Side-chain replacements in a minibinder against a Gp84-like protein

The target is a Gp84-like domain-containing protein from Caudoviricetes.

Target sequence: MFTLTTTKVGSDHTGTVTGSHRAVVIDHLEASAARHGFEVFARSEDGTWGDICRDGMVVGEWKLTEV

Starting binder: PSVKEKVLEILAEAIILAAKRRQKEHGEKEFSLNNPIDREHVEKLLKRLREKIKNMSDSEVIKEAKKYLETQAPFHSKEEKKKLLKKLEKLASQ

The two are predicted to dock like this:
Amino acid sequence: MFTLTTTKVGSDHTGTVTGSHRAVVIDHLEASAARHGFEVFARSEDGTWGDICRDGMVVGEWKLTEV
Amino acid sequence: PSVKEKVLEILAEAIILAAKRRQKEHGEKEFSLNNPIDREHVEKLLKRLREKIKNMSDSEVIKEAKKYLETQAPFHSKEEKKKLLKKLEKLASQ
Repeated sequence: MFTLTTTKVGSDHTGTVTGSHRAVVIDHLEASAARHGFEVFARSEDGTWGDICRDGMVVGEWKLTEV
Repeated sequence: PSVKEKVLEILAEAIILAAKRRQKEHGEKEFSLNNPIDREHVEKLLKRLREKIKNMSDSEVIKEAKKYLETQAPFHSKEEKKKLLKKLEKLASQ
């Protein structure tokens, strides 16, 4: 079971999504980001955290945890 | 180098400083341009910034860079932000 947490830069608000597989949860994030014109980038080798960006600007962060 | 190129160098420094801080906060390896993930991060952000400023005048580019630094300020110390802004103001006075 995997939890994806997203945080908007400059805000204490977080979003969460859970799923049985990391690929499903990451695909959900990427699809949602694309609908809003955002890009999702991994920042770690193990793919557990990264950025949400627009126009070269980091606008959010994401983190994947196994529960 | 053009004003645009000098501004992009300043913004690259800003990106690298932010990446170093964030990697430390996440317990990651130290930032290195020899690491493909770290290099790709910088290159992707700079590619988007270059496209954004492509048709701007020199004064517009400097104004946009100052706005960028204000937006990304949560990723920098006060000293780092002051240093980066000082570099932009030096370009504006030329």

All structures and outcomes here come from computation, and none is a measurement.

The first design replaces H with F at binder position 41, in helix 2. Once this replacement is made, the predicted interaction with the target is strengthened. Histidine rests only against target R43, whereas phenylalanine also reaches target F41 and D51. A larger, nonpolar ring probably covers this patch better. This design becomes the running best.

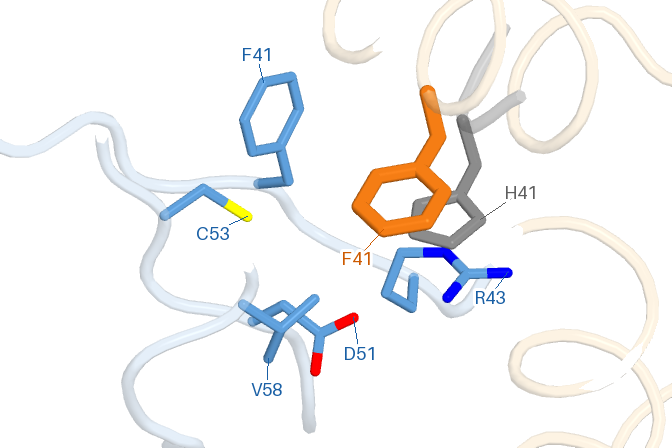
H to F at position 41 beside target F41, R43 and D51, with the old side chain gray, the new one orange and target residues blue. Dashes in these pictures mark polar contacts in a single prediction; the description keeps to bonds found in a majority of the models.

Next come F to Y at position 41 and L to F at position 49. Put simply, they make the modelled binder stick far less tightly. Tyrosine keeps the ring's contacts and adds a hydrogen bond to target D51, while position 49 loses its hold on target G56. Either replacement could be responsible, and neither is kept.

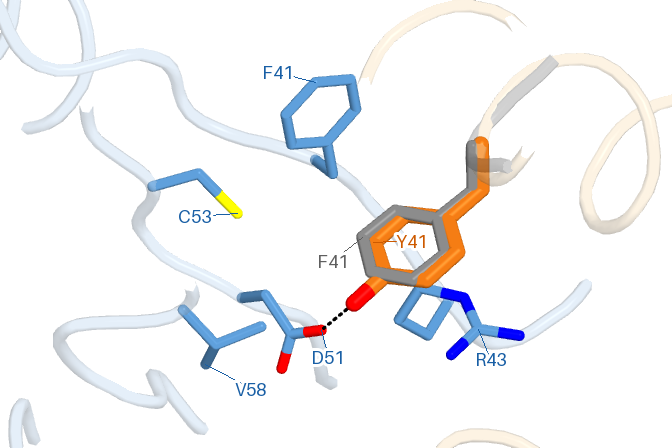
F to Y at position 41, with target F41, R43 and D51.

For the variant with L to I at position 45, in helix 2, predicted affinity falls relative to the running best. Both side chains touch target F41, C53 and G56, so the contacts don't explain it. Isoleucine branches closer to the backbone and may suit the helix less well. Leucine stays.

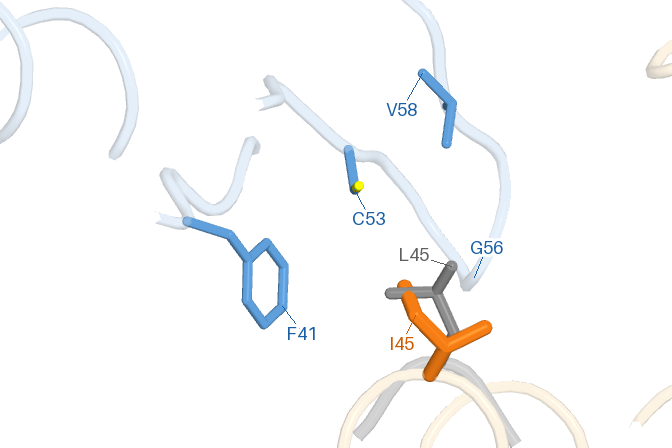
L to I at position 45, with target F41, C53 and G56.

The design combining H to R at position 26, E to Q at position 28 and F to H at position 41 shows reduced predicted binding and is dropped. R26 trades packing on target W49 for a salt bridge to target E61, and Q28 keeps target W49 but loses S44. H41 touches only target R43; reversing the earlier gain plausibly contributes.

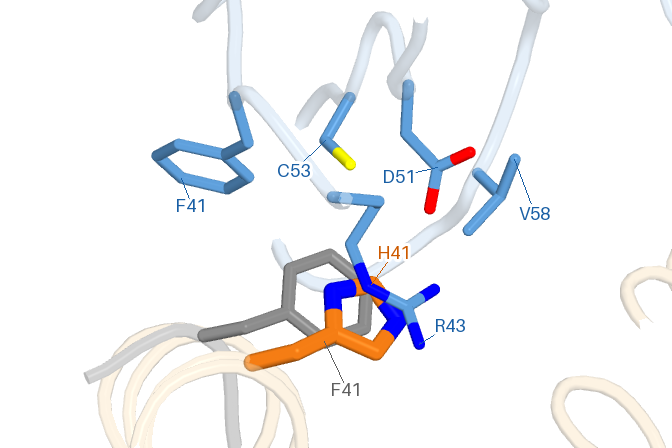
F to H at position 41, with target F41, R43 and D51.

With A to N at position 19, H to R at position 26 and E to K at position 89, affinity is estimated to be higher than that of the running best. In helix 1, N19 hydrogen-bonds to target R43, which alanine hardly reaches, and R26 again leaves target W49 to pair with E61. Position 89 makes no lasting contact either way. The new polar pairings may help, though the credit can't be divided. All three carry forward.

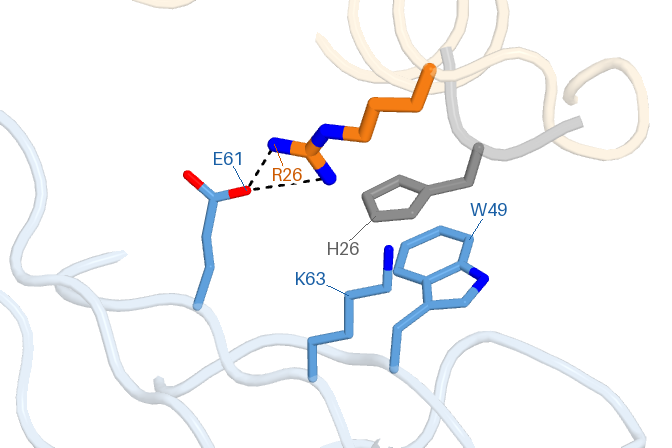
H to R at position 26, with target W49, E61 and K63.

Versus the running best, F to H at position 41 with K to D at position 82 is predicted to bind much worse. Histidine hydrogen-bonds to target D51 but no longer packs against it or target C53. Position 82, in helix 4, has no stable target contact, so the ring is the likelier cause. Both are discarded.

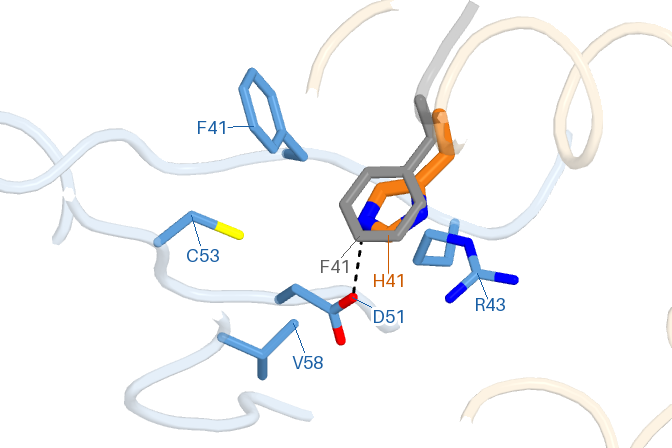
F to H at position 41, with target F41, R43, D51 and C53.

Once R to M at position 26 is made, the computed interaction is undermined. Methionine lies against target W49 but gives up the salt bridge to target E61. Charge pairing seems worth more here than that nonpolar contact, and arginine stays.

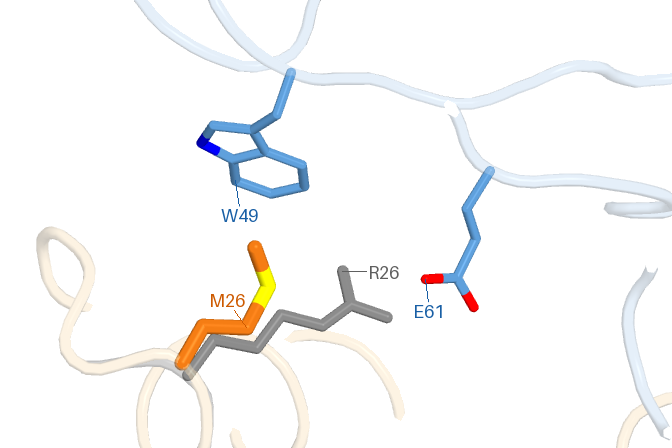
R to M at position 26, with target W49 and E61.

Put simply, K to E at position 44 with T to Q at position 71 makes the binder stick more tightly in the prediction. Position 44 still leans on target F41, and position 71, in helix 3, on target M57, so these contacts offer no clear explanation. Elsewhere, binder R22 gains packing on target V58 and E61, and binder R26 on target W49, while binder N19 loses its hydrogen bond. This is the new running best.

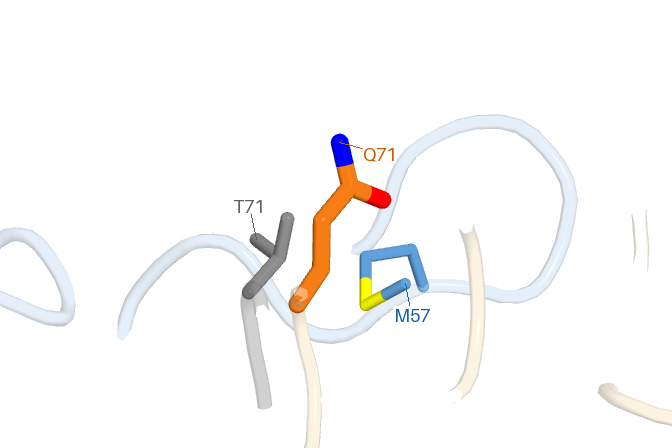
T to Q at position 71, with target M57.

For the variant with R to D at position 22, in helix 1, predicted affinity falls. Arginine forms salt bridges with target D51 and E61 and touches V58. Aspartate loses all that and puts a negative charge beside both acids, where it is probably repelled. R22 is retained.

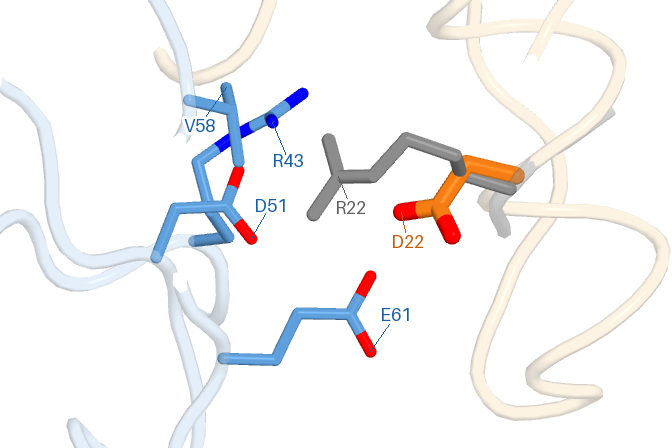
R to D at position 22, with target R43, D51, V58 and E61.

A design with Q to E at position 23, F to L at position 31 and K to I at position 52 shows reduced modelled binding and is set aside. E23 turns a hydrogen bond with target R43 into a salt bridge, but leaves target W49 and sits near the like charge of D51, which may cancel the benefit. Loop position 31 only grazes target R43 either way, and I52 settles against target D55.

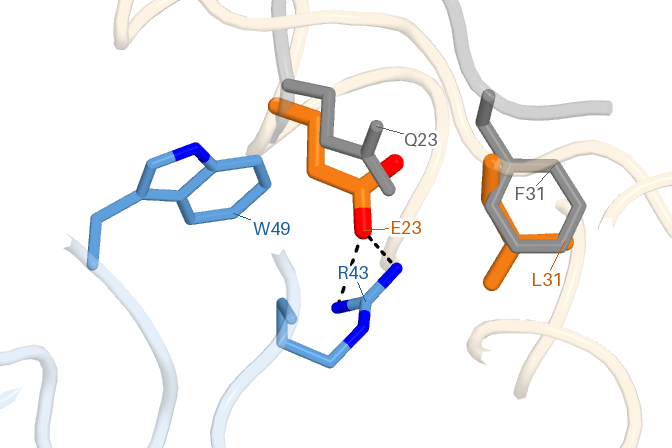
Q to E at position 23 and F to L at position 31, with target R43 and W49.

With N to R at position 19 and F to Q at position 41, affinity is estimated to be far lower than that of the running best. The binder cannot be placed reliably, so its new contacts are unknown. Losing the ring could be costly, as could bringing an arginine near target R43. Neither replacement is kept.

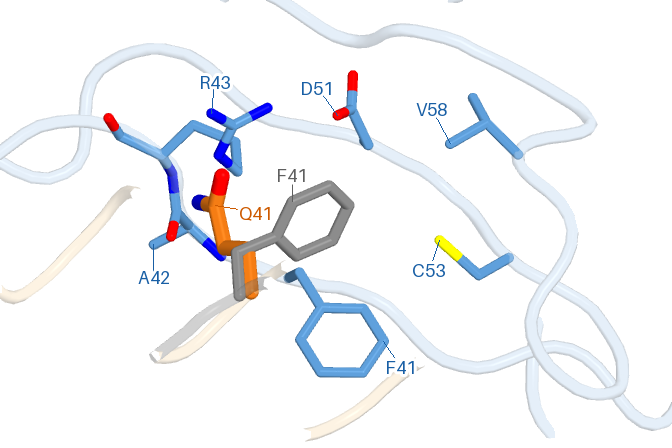
F to Q at position 41, overlaid on the earlier design's pose, with target F41, R43, D51, C53 and V58.

Versus the running best, I to D at position 37, in helix 2, is expected to bind much worse. Isoleucine lies across the target loop of R43, S44 and E45, while aspartate holds none of it, even with a positive charge available on target R43. This spot appears to need nonpolar bulk, so I37 stays.

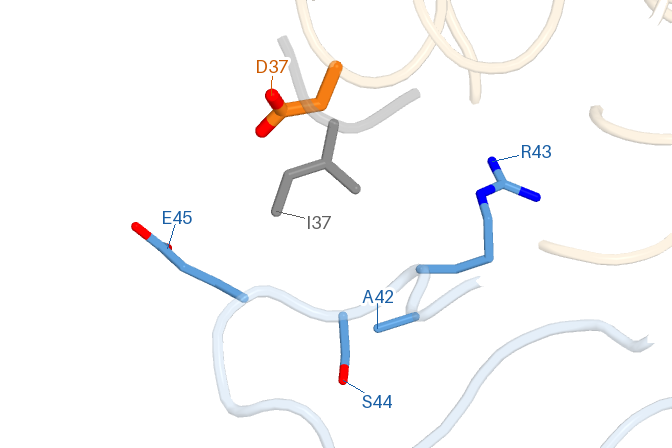
I to D at position 37, with target R43, S44 and E45.

Once R to M at position 22 and R to M at position 48 are made, the predicted interaction is severely undermined. M22 keeps target V58 but loses the salt bridges to D51 and E61. M48, in helix 2, touches target E39, F41 and G56 but cannot pair with E39's charge. Packing apparently fails to make up for the lost charges, and both arginines remain.

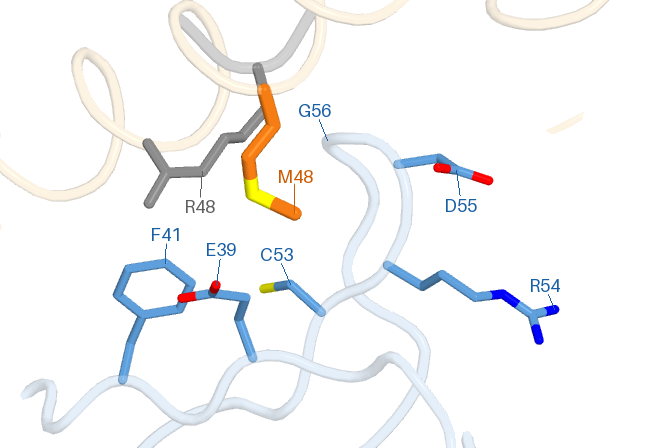
R to M at position 48, with target E39, F41, D55 and G56.

Put simply, R to Y at position 26, F to Y at position 41 and Y to M at position 68 make the modelled binder stick far less tightly. In the running best, R26 pairs with target D51 and E61 and hydrogen-bonds to the backbone of target G50 and W62; tyrosine reaches only E61. Y41 gains a hydrogen bond to target D51 but loses V58. M68 keeps target M57, yet lacks the hydroxyl that bonds to the backbone of target G56. Any of these could matter, and none carries forward.

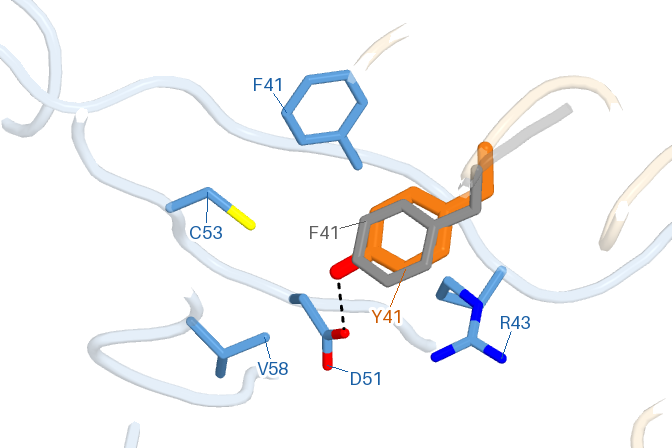
F to Y at position 41, with target F41, R43, D51, C53 and V58.

For the variant with R to K at position 22, R to A at position 48 and F to Y at position 75, predicted affinity falls sharply. K22 preserves the salt bridges but loses target V58. A48 touches only target D55, giving up E39 and G56, and loop residue Y75 leaves target V9 to hydrogen-bond with E61. The missing salt bridge at position 48 is one plausible cause. The running best stands.

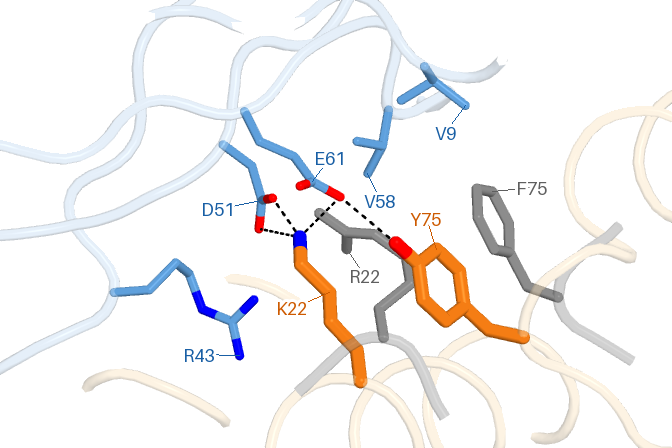
R to K at position 22 and F to Y at position 75, with target V9, D51, V58 and E61.

The design with F to V at position 31 and L to I at position 45 shows greatly reduced predicted binding and is dropped. Position 31 still only brushes target R43, and I45 keeps target C53 and G56 while adding F41, so these contacts don't account for the loss. Isoleucine already fared poorly alone, and shrinking F31 might unsettle the binder's own loop.

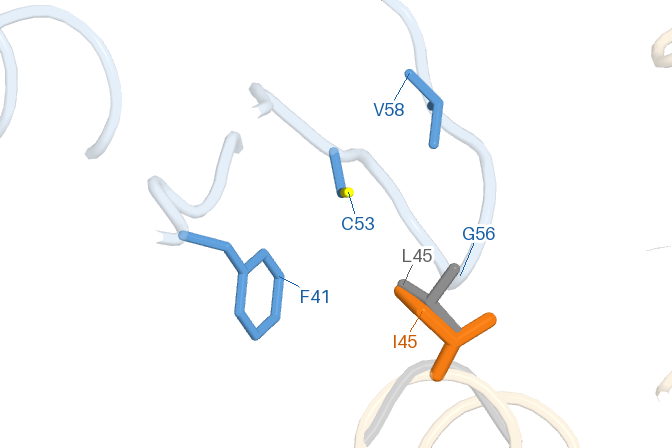
L to I at position 45, with target F41, C53 and G56.

With R to H at position 22 and Q to N at position 71, affinity is estimated to be lower than that of the running best. Histidine hydrogen-bonds to target E61 but loses both salt bridges and the contact with target V58, while N71 still touches target M57. The shorter, mostly neutral histidine is the likelier cause. Neither is kept.

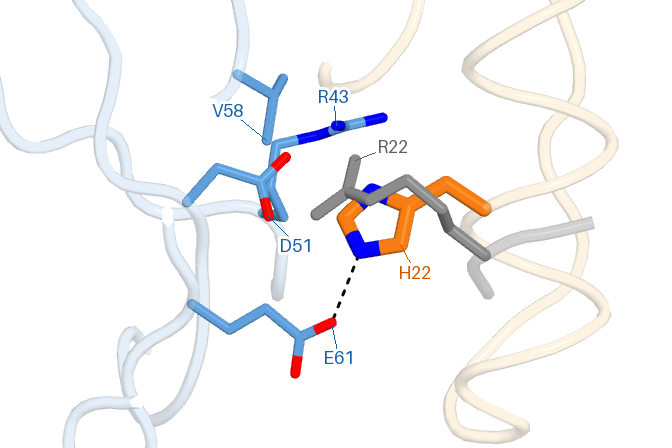
R to H at position 22, with target R43, D51, V58 and E61.

The best design overall comes from the eighth round and carries N19, R26, F41, E44, Q71 and K89. It is predicted to bind far better than the starting binder, with a confidently modelled interface.

Final binder: PSVKEKVLEILAEAIILANKRRQKERGEKEFSLNNPIDREFVEELLKRLREKIKNMSDSEVIKEAKKYLEQQAPFHSKEEKKKLLKKLKKLASQ

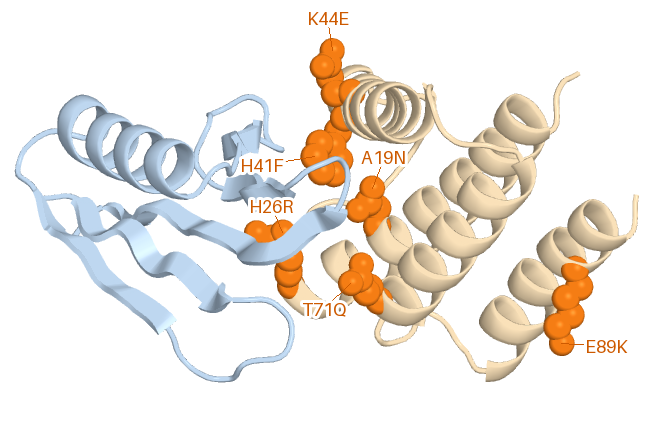
The whole final complex, with the target pale blue, the binder pale orange and side chains that differ from the start as orange spheres.

The predictions favor nonpolar side chains along helix 2: phenylalanine at position 41 over target F41, R43, D51, C53 and V58, isoleucine at 37 against the target loop from R43 to E45, and leucine at 45 over target C53 and G56. Around these, they favor arginines at 22 and 26 facing target D51 and E61 and, on evidence from combined replacements only, at 48 facing target E39. Binder Q23 and E28 at target W49, D38 at target R43, and Y68 at target G56 also support the modelled interface, though none is tested alone.

The same predictions argue against acids at positions 22 and 37, methionine at 26 and isoleucine at 45. They also discourage polar groups at position 41, where designs with histidine, tyrosine or glutamine all trail their phenylalanine counterparts, even when the side chain adds a hydrogen bond.